A binder of this PEGA domain-containing protein from Gammaproteobacteria faced a mixed surface, where tyrosines and small hydrophobic side chains lay among acidic residues on a short helix and the neighbouring strands and loops. The chemical problem was to cover the nonpolar groups while compensating any polar ones that lost their water.

Target sequence: MKILLALLISFTLTACVQTPTRNTEVVDDRPGIAFELPSVASEYYKLRIDGVSYGYVGQYQAGENLLKIIDGTHQVELLSDGEVVYHEEIYLGAGVNRILKVGPHD

Starting nanobody sequence: QVQLVESGGGLVQAGGSLRLSCAASGFTGSIATAAWFRRAPGKEREFVAAIRISDGSAFYTDSVKGRFTISRDHAKNTVSLQMNSLRPEDTAVYYCATRVPGDPEMYWGQGTRVTVSA

Predicted structure:
Amino acid sequence: MKILLALLISFTLTACVQTPTRNTEVVDDRPGIAFELPSVASEYYKLRIDGVSYGYVGQYQAGENLLKIIDGTHQVELLSDGEVVYHEEIYLGAGVNRILKVGPHD
Amino acid sequence: QVQLVESGGGLVQAGGSLRLSCAASGFTGSIATAAWFRRAPGKEREFVAAIRISDGSAFYTDSVKGRFTISRDHAKNTVSLQMNSLRPEDTAVYYCATRVPGDPEMYWGQGTRVTVSA
Repeated sequence: MKILLALLISFTLTACVQTPTRNTEVVDDRPGIAFELPSVASEYYKLRIDGVSYGYVGQYQAGENLLKIIDGTHQVELLSDGEVVYHEEIYLGAGVNRILKVGPHD
Repeated sequence: QVQLVESGGGLVQAGGSLRLSCAASGFTGSIATAAWFRRAPGKEREFVAAIRISDGSAFYTDSVKGRFTISRDHAKNTVSLQMNSLRPEDTAVYYCATRVPGDPEMYWGQGTRVTVSA
């Protein structure tokens, strides 16, 4: 009985002390979008999702930053000088990352 | 302290040439790409040209192809835009922009004015 209680207290104290609470990195598990871009110019297309501007798409290239967004269906558009040059409707499930492949603009 | 400084703007007659320069300083990461944009009076800022610093591969908007040449000086961390056969519709404030891989910000210069008279 006292050995079992001491072991339980020992485990709980160790777990609390060794819990990585000092590692305060926040995990964002929302789905993410990244892009494969065909040219240096395409990095400077404007990104619009569901009518909302997200700046220039180059920052969200595969291997750079993921765009974290609410799960669900989204309309993704890229614009060159105000003209839509890429459009895709996508579905994103929780915890799923998607890389969108952008083709050359005609 | 990150800075982009454009230079080389001015007044020129149609058919003339100008060379713009963009000097970058204070970046802690490598610049991967650079671009020139322009804003004509009463218009939104528009893309002109871009270059990948590592290999010099370049892309141009259709209206400037064959007239403008973007280039880089890898050692001096500068990007230039040689503008030939200038037209009055090229009149604008020209802005240098850069991207650093892994950095979500796009960096902009203050602009240099180019005026092309008929």

All structures and effects described here came from computation, not experiment. Residues were numbered sequentially along each chain, not by an antibody scheme. Each variant was made from the best design up to that point, called the parent sequence.

## Variant 1: A50L

Binder A50, in CDR2, rested against target V40 and Y44. On a quick assessment, A50L seemed to hurt predicted binding. No reliable pose emerged, which suggested too little room for leucine against the target helix.

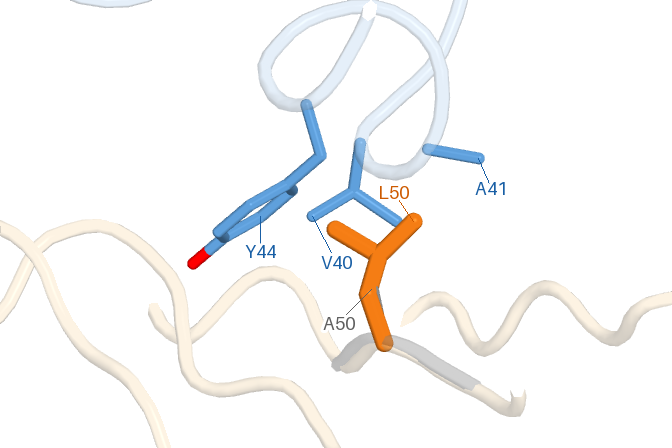
A50L laid onto the parent pose near target V40, A41 and Y44, with the old side chain gray, the new one orange and target residues blue. Here and below, any dashes link polar atoms that lie close in one sampled model; the description keeps to bonds found in a majority of the models.

## Variant 2: R99H

Binder R99, in CDR3, formed salt bridges with target E43 and E64 and a hydrogen bond to the G58 backbone. Relative to the parent sequence, R99H made the nanobody a better predicted binder, and it was kept.

Histidine hydrogen-bonded to target E43 and lay against E43, Y44 and G58. Binder P101 also reached target E64, and binder P104 gained a backbone hydrogen bond to target Q59. The compact ring and added loop contacts may have outweighed the salt bridges, which often yield little once the cost of desolvation is paid.

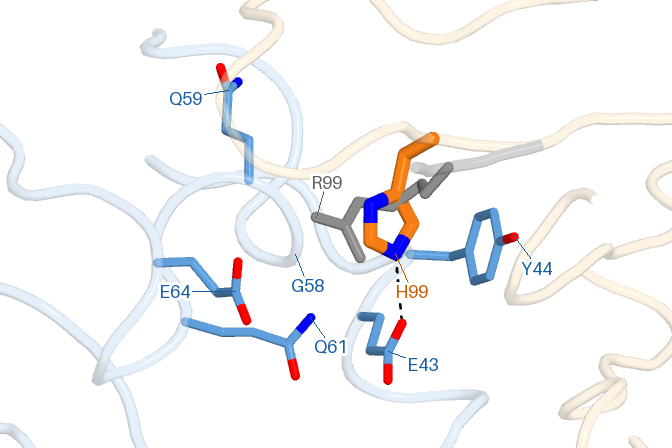
R99H among target E43, Y44, G58, Q59 and E64.

## Variant 3: A50V+I51D+F59T

In CDR2, binder A50 contacted target V40 and Y44, I51 grazed target V40, and F59 covered target A41. Set against the parent sequence, A50V+I51D+F59T was predicted to bind far more weakly. It could not be placed with confidence. Crowding at position 50, a charge at normally inward-facing position 51 and loss of the aromatic ring were all possible causes.

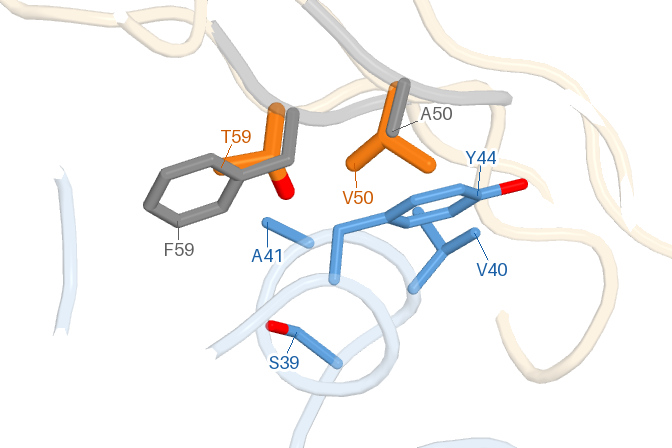
A50V and F59T laid onto the parent pose beside target S39, V40, A41 and Y44.

## Variant 4: A34M

Binder A34, in CDR1, made a backbone hydrogen bond to target Y44. When A34M was introduced, the computed verdict for binding was essentially no change, and alanine stayed. Methionine only brushed the tyrosine, so neither the side chain nor that bond appeared decisive.

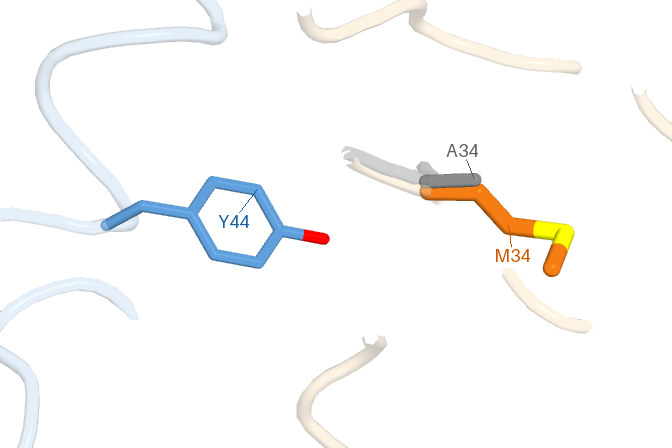
A34M beside target Y44.

## Variant 5: M106L

Binder M106, in CDR3, lay against target Y44 and Y56. Predicted engagement of the target intensified greatly with M106L, which joined the parent sequence.

Leucine touched the same tyrosines, but its shorter, less flexible side chain probably fitted them better. Binder F47 now reached target Y44, and binder H99 switched its hydrogen bond to the backbone of target E43. Binder V100 replaced P104 in bonding to target Q59, while binder P101 left target E64.

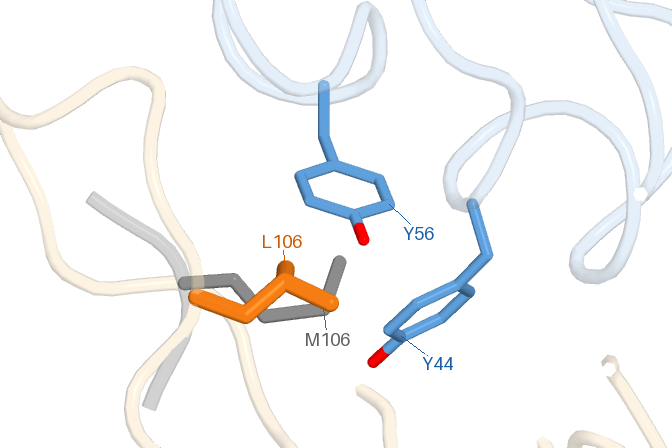
M106L with target Y44 and Y56.

## Variant 6: G102L

Binder G102 made a backbone hydrogen bond to target Q59. G102L seemed neutral for predicted binding and was not adopted. Leucine preserved the bond, as might be expected of a contact that needed no side chain.

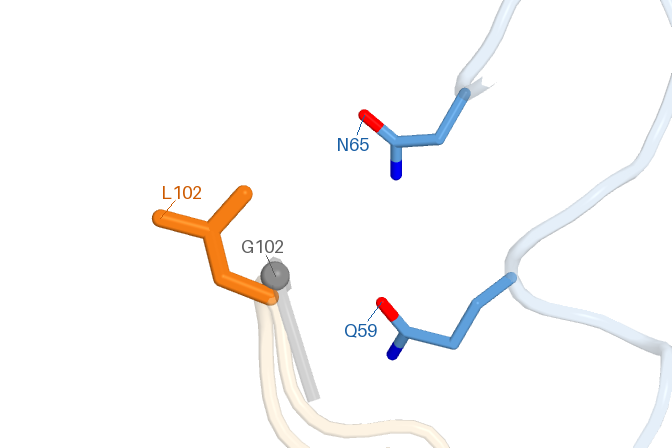
G102L near target Q59 and N65.

## Variant 7: H99R+E105K+L106M

Binder H99 touched target Y44 and G58 and bonded to the E43 backbone. Binder E105 skimmed target G55 and Y56, and L106 met target Y44 and Y56. Compared with the parent sequence, H99R+E105K+L106M gave a far poorer predicted binder.

Arginine recovered both salt bridges and methionine still met the tyrosines, but lysine found no steady partner. Binder F47 lost target Y44, and binder V100 and G102 lost their bonds to target Q59. Reversing two earlier gains probably sufficed, leaving the lysine's share unknown.

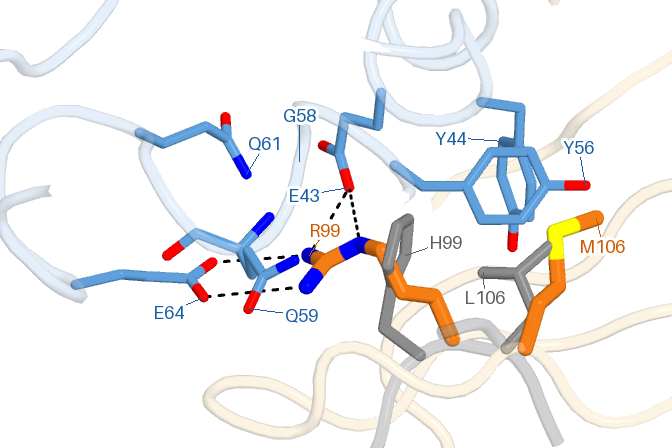
H99R and L106M among target E43, Y44, Y56, G58 and E64.

## Variant 8: P104K

Binder P104 shared a backbone-to-backbone hydrogen bond with target Y56 and leaned on target Y60. The P104K variant bound far more weakly than the parent sequence in the prediction.

Lysine made a backbone bond to target Q59 instead. Binder V100 lost its own bond there, and H99 lost its hold on target E43 and Y44. Proline's rigid ring had probably organised the wider loop.

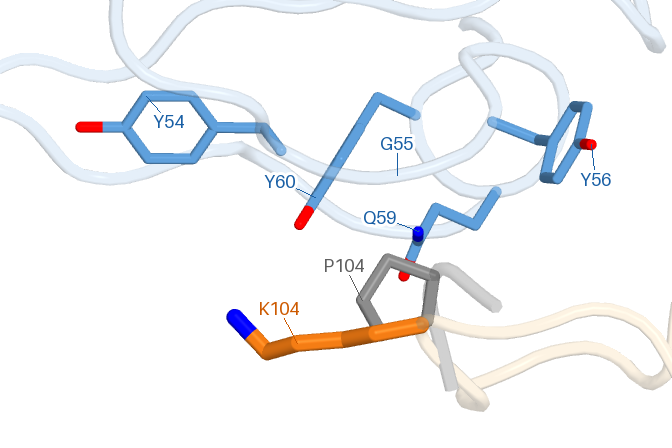
P104K near target Y54, G55, Y56, Q59 and Y60.

## Variant 9: R52I

Binder R52, in CDR2, touched target V40 and formed a salt bridge with target E43. With R52I, the computed verdict was severe impairment. No dependable pose was found, and this variant alone could not distinguish loss of charge from an unsuitable shape.

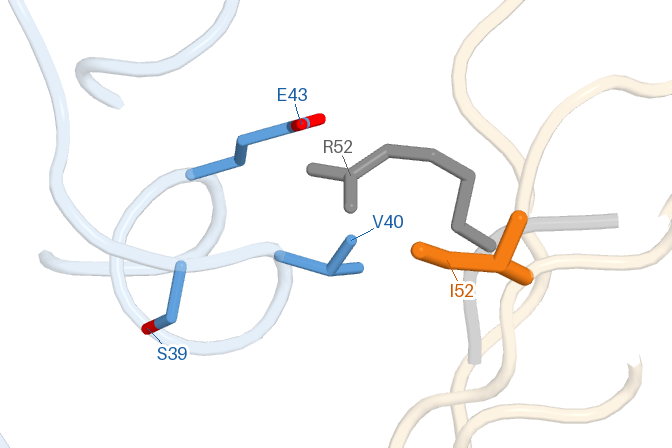
R52I laid onto the parent pose near target S39, V40 and E43.

## Variant 10: P101Y

Binder P101 made only glancing contact with target Q59. Modelled engagement waned sharply with P101Y.

Tyrosine found no lasting partner. Although binder E46 gained contact with target D81, CDR3 lost backbone bonds to target Q59 and Y56. This proline, too, seemed to matter by shaping the loop for its neighbours.

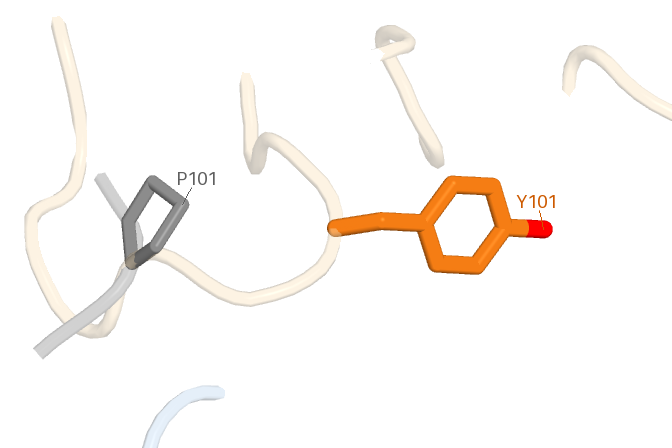
P101Y with the parent binder laid onto the new pose and no target residue close enough to draw.

## Variant 11: R52A

R52A shortened the binder arginine that contacted target V40 and paired with target E43. The mutation appeared neutral for predicted binding, and arginine was retained.

Alanine still touched target V40. Binder P104 gained contacts with target Y54 and G55, while H99 lost its bond to target E43. The salt bridge thus looked dispensable, and isoleucine had more likely suffered from its branched bulk.

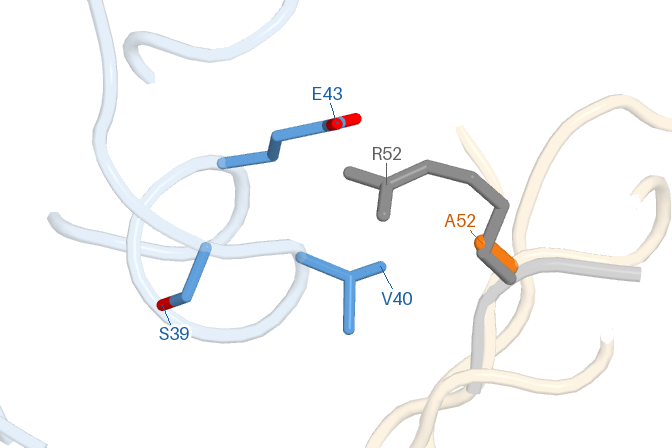
R52A near target S39, V40 and E43.

## Variant 12: D103S+E105K+L106M

Binder D103 made a backbone bond to target Q59, E105 grazed target G55 and Y56, and L106 sat against target Y44 and Y56. Relative to the parent sequence, D103S+E105K+L106M made a much poorer predicted binder.

Serine and lysine only brushed target Q59, and binder V100 and G102 lost their bonds to it. Methionine kept the tyrosine contacts, while binder H99 and P101 resumed contacts seen before M106L. That pointed to the reversion, without isolating it.

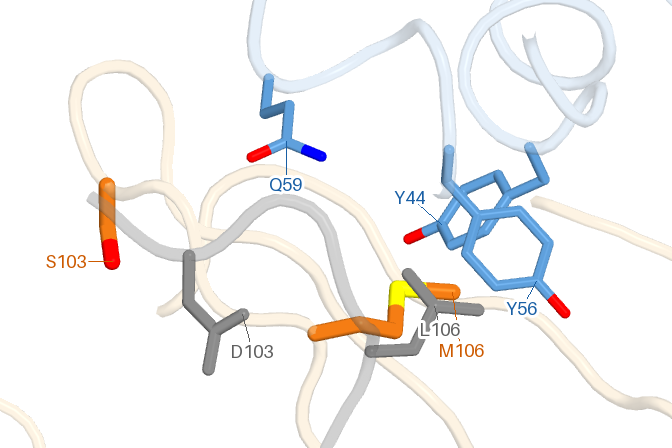
L106M and D103S with target Y44, Y56 and Q59.

## Variant 13: T33P

Binder T33, in CDR1, nestled against target V40 and Y44 and hydrogen-bonded to the latter. Against the parent sequence, T33P was computed to bind much more weakly.

Proline made no steady contact, and CDR3 lost packing against target G58 and Y60. Lacking both a hydroxyl and a backbone NH, proline could not donate a hydrogen bond, and it may also have distorted CDR1.

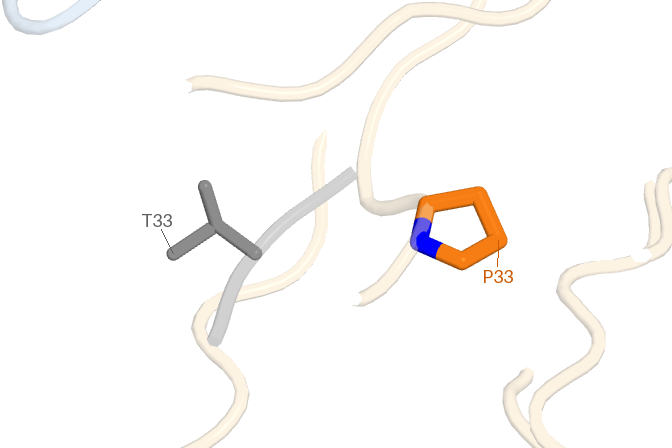
T33P with the parent binder laid onto the new pose and no target residue within drawing range.

## Variant 14: L106N

Binder L106 covered part of target Y44 and Y56. Once L106N was introduced, the predicted verdict was a large impairment, and the pose became uncertain. Asparagine is close to leucine in size, so its polarity was the likely mismatch with these aromatic rings.

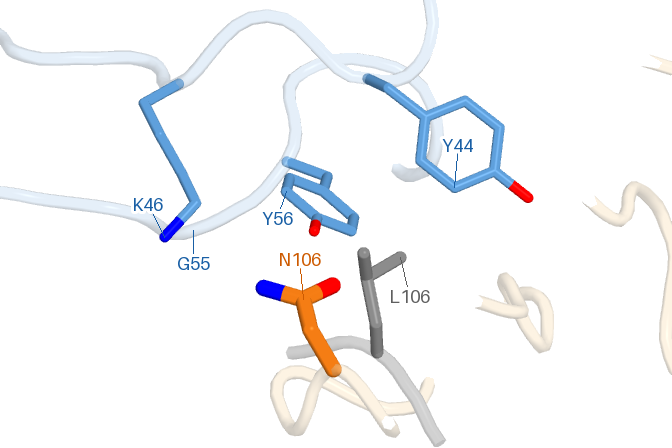
L106N with target Y44, K46, G55 and Y56.

## Variant 15: H99I

Binder H99 bonded to the backbone of target E43 and touched target Y44 and G58. Predicted engagement waned with H99I. Isoleucine contacted all three but lacked the hydrogen bond, and binder P104 lost target Y60. Histidine's advantage over both isoleucine and arginine may have lain in combining compact, flat packing with hydrogen bonding.

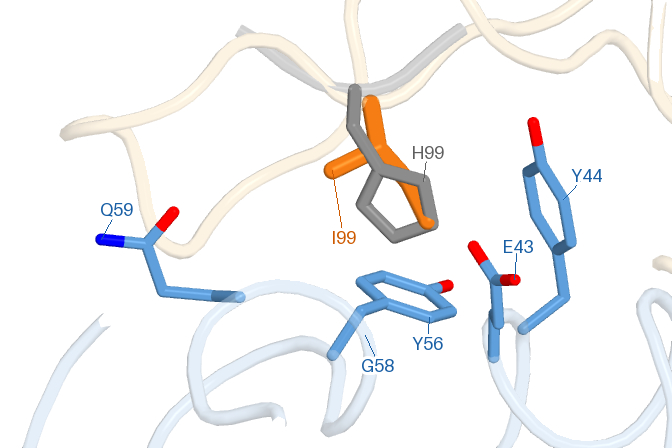
H99I among target E43, Y44, Y56, G58 and Q59.

## Variant 16: A32K+F59D+G102F

Binder A32 had no steady contact, F59 lay on target S39 and A41, and G102 made a backbone bond to target Q59. A32K+F59D+G102F seemed to help predicted binding, and all three mutations were carried forward.

Lysine formed a salt bridge with target E64. Aspartate packed against target V40 and A41 and hydrogen-bonded to their backbone, plausibly because the start of a helix offers free NH groups to a carboxylate. Phenylalanine merely skimmed target Q59 and N65, and binder V100 lost its bond to target Q59. The new polar contacts offered a likely explanation, but no mutation was tested alone.

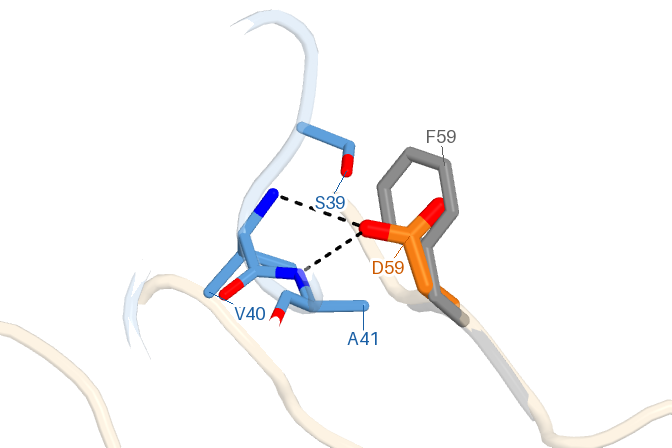
F59D beside target S39, V40 and A41.

## Variant 17: T33F+A34L+P104M

Binder T33 touched target V40 and, like A34, bonded to target Y44, while P104 paired with the backbone of target Y56. T33F+A34L+P104M produced a far poorer predicted binder than the parent sequence. No trustworthy pose remained. Since position 34 had tolerated methionine, bulk at 33 and loss of the proline were the stronger suspects.

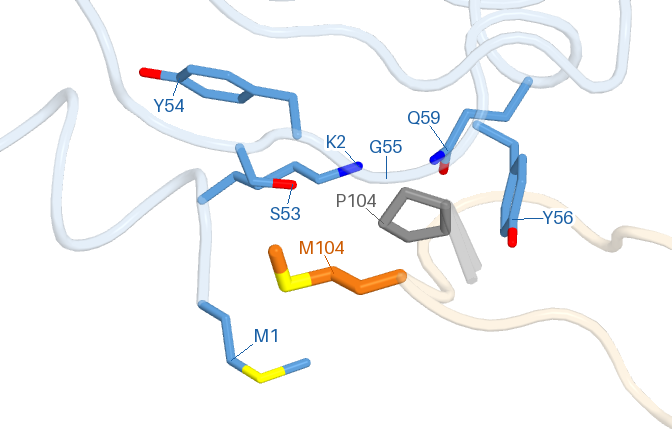
P104M with target residues including Y54, G55, Y56 and Q59.

## Variant 18: A34V+D59F+H99R

Binder A34 bonded to target Y44, D59 to the backbone of target V40 and A41, and H99 to that of target E43. A34V+D59F+H99R was predicted to bind more weakly than the parent sequence.

Valine scarcely reached target Y44, phenylalanine lay on target S39 and A41 without hydrogen bonds, and arginine regained its salt bridges. Binder F47 and A50 lost target Y44, and binder D103 lost its bond to target Q59. The added charge pairs apparently did not repay these combined losses.

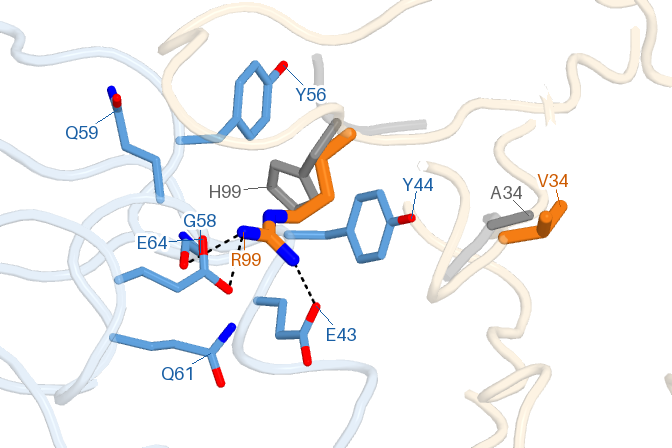
H99R and A34V among target E43, Y44, Y56, G58 and E64.

## The resulting design

The best design carried A32K+F59D+R99H+G102F+M106L. It had a confidently modelled interface and was predicted to bind far better than the starting nanobody.

Final sequence: QVQLVESGGGLVQAGGSLRLSCAASGFTGSIKTAAWFRRAPGKEREFVAAIRISDGSADYTDSVKGRFTISRDHAKNTVSLQMNSLRPEDTAVYYCATHVPFDPELYWGQGTRVTVSA

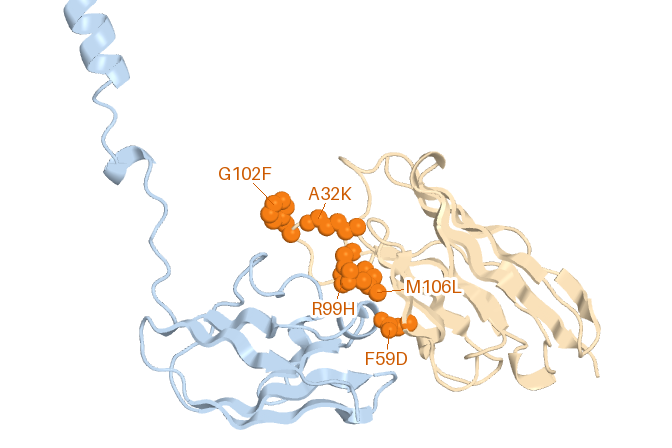
The final complex, with the target pale blue, the binder pale orange and side chains that differ from the start as orange spheres.

The predictions favoured a binder that enclosed target Y44, using T33, A35, F37, F47, A50, H99 and L106. The clearest preferences were leucine at 106 against target Y44 and Y56, and histidine at 99 for packing with a hydrogen bond. Small alanine at 50 and hydrogen-bonding threonine at 33 were best left in place, as were prolines 101 and 104, which probably presented the CDR3 backbone to target Y56 and Q59. Lysine at 32 facing target E64 and aspartate at 59 facing the helix backbone were favoured as a set with F102.

Binder positions 34 and 102 tolerated larger side chains, and 52 tolerated alanine. The predictions disfavoured bulk at 50, isoleucine at 52, proline at 33, a polar amide at 106, and arginine at 99, despite the salt bridges it made with this acidic site.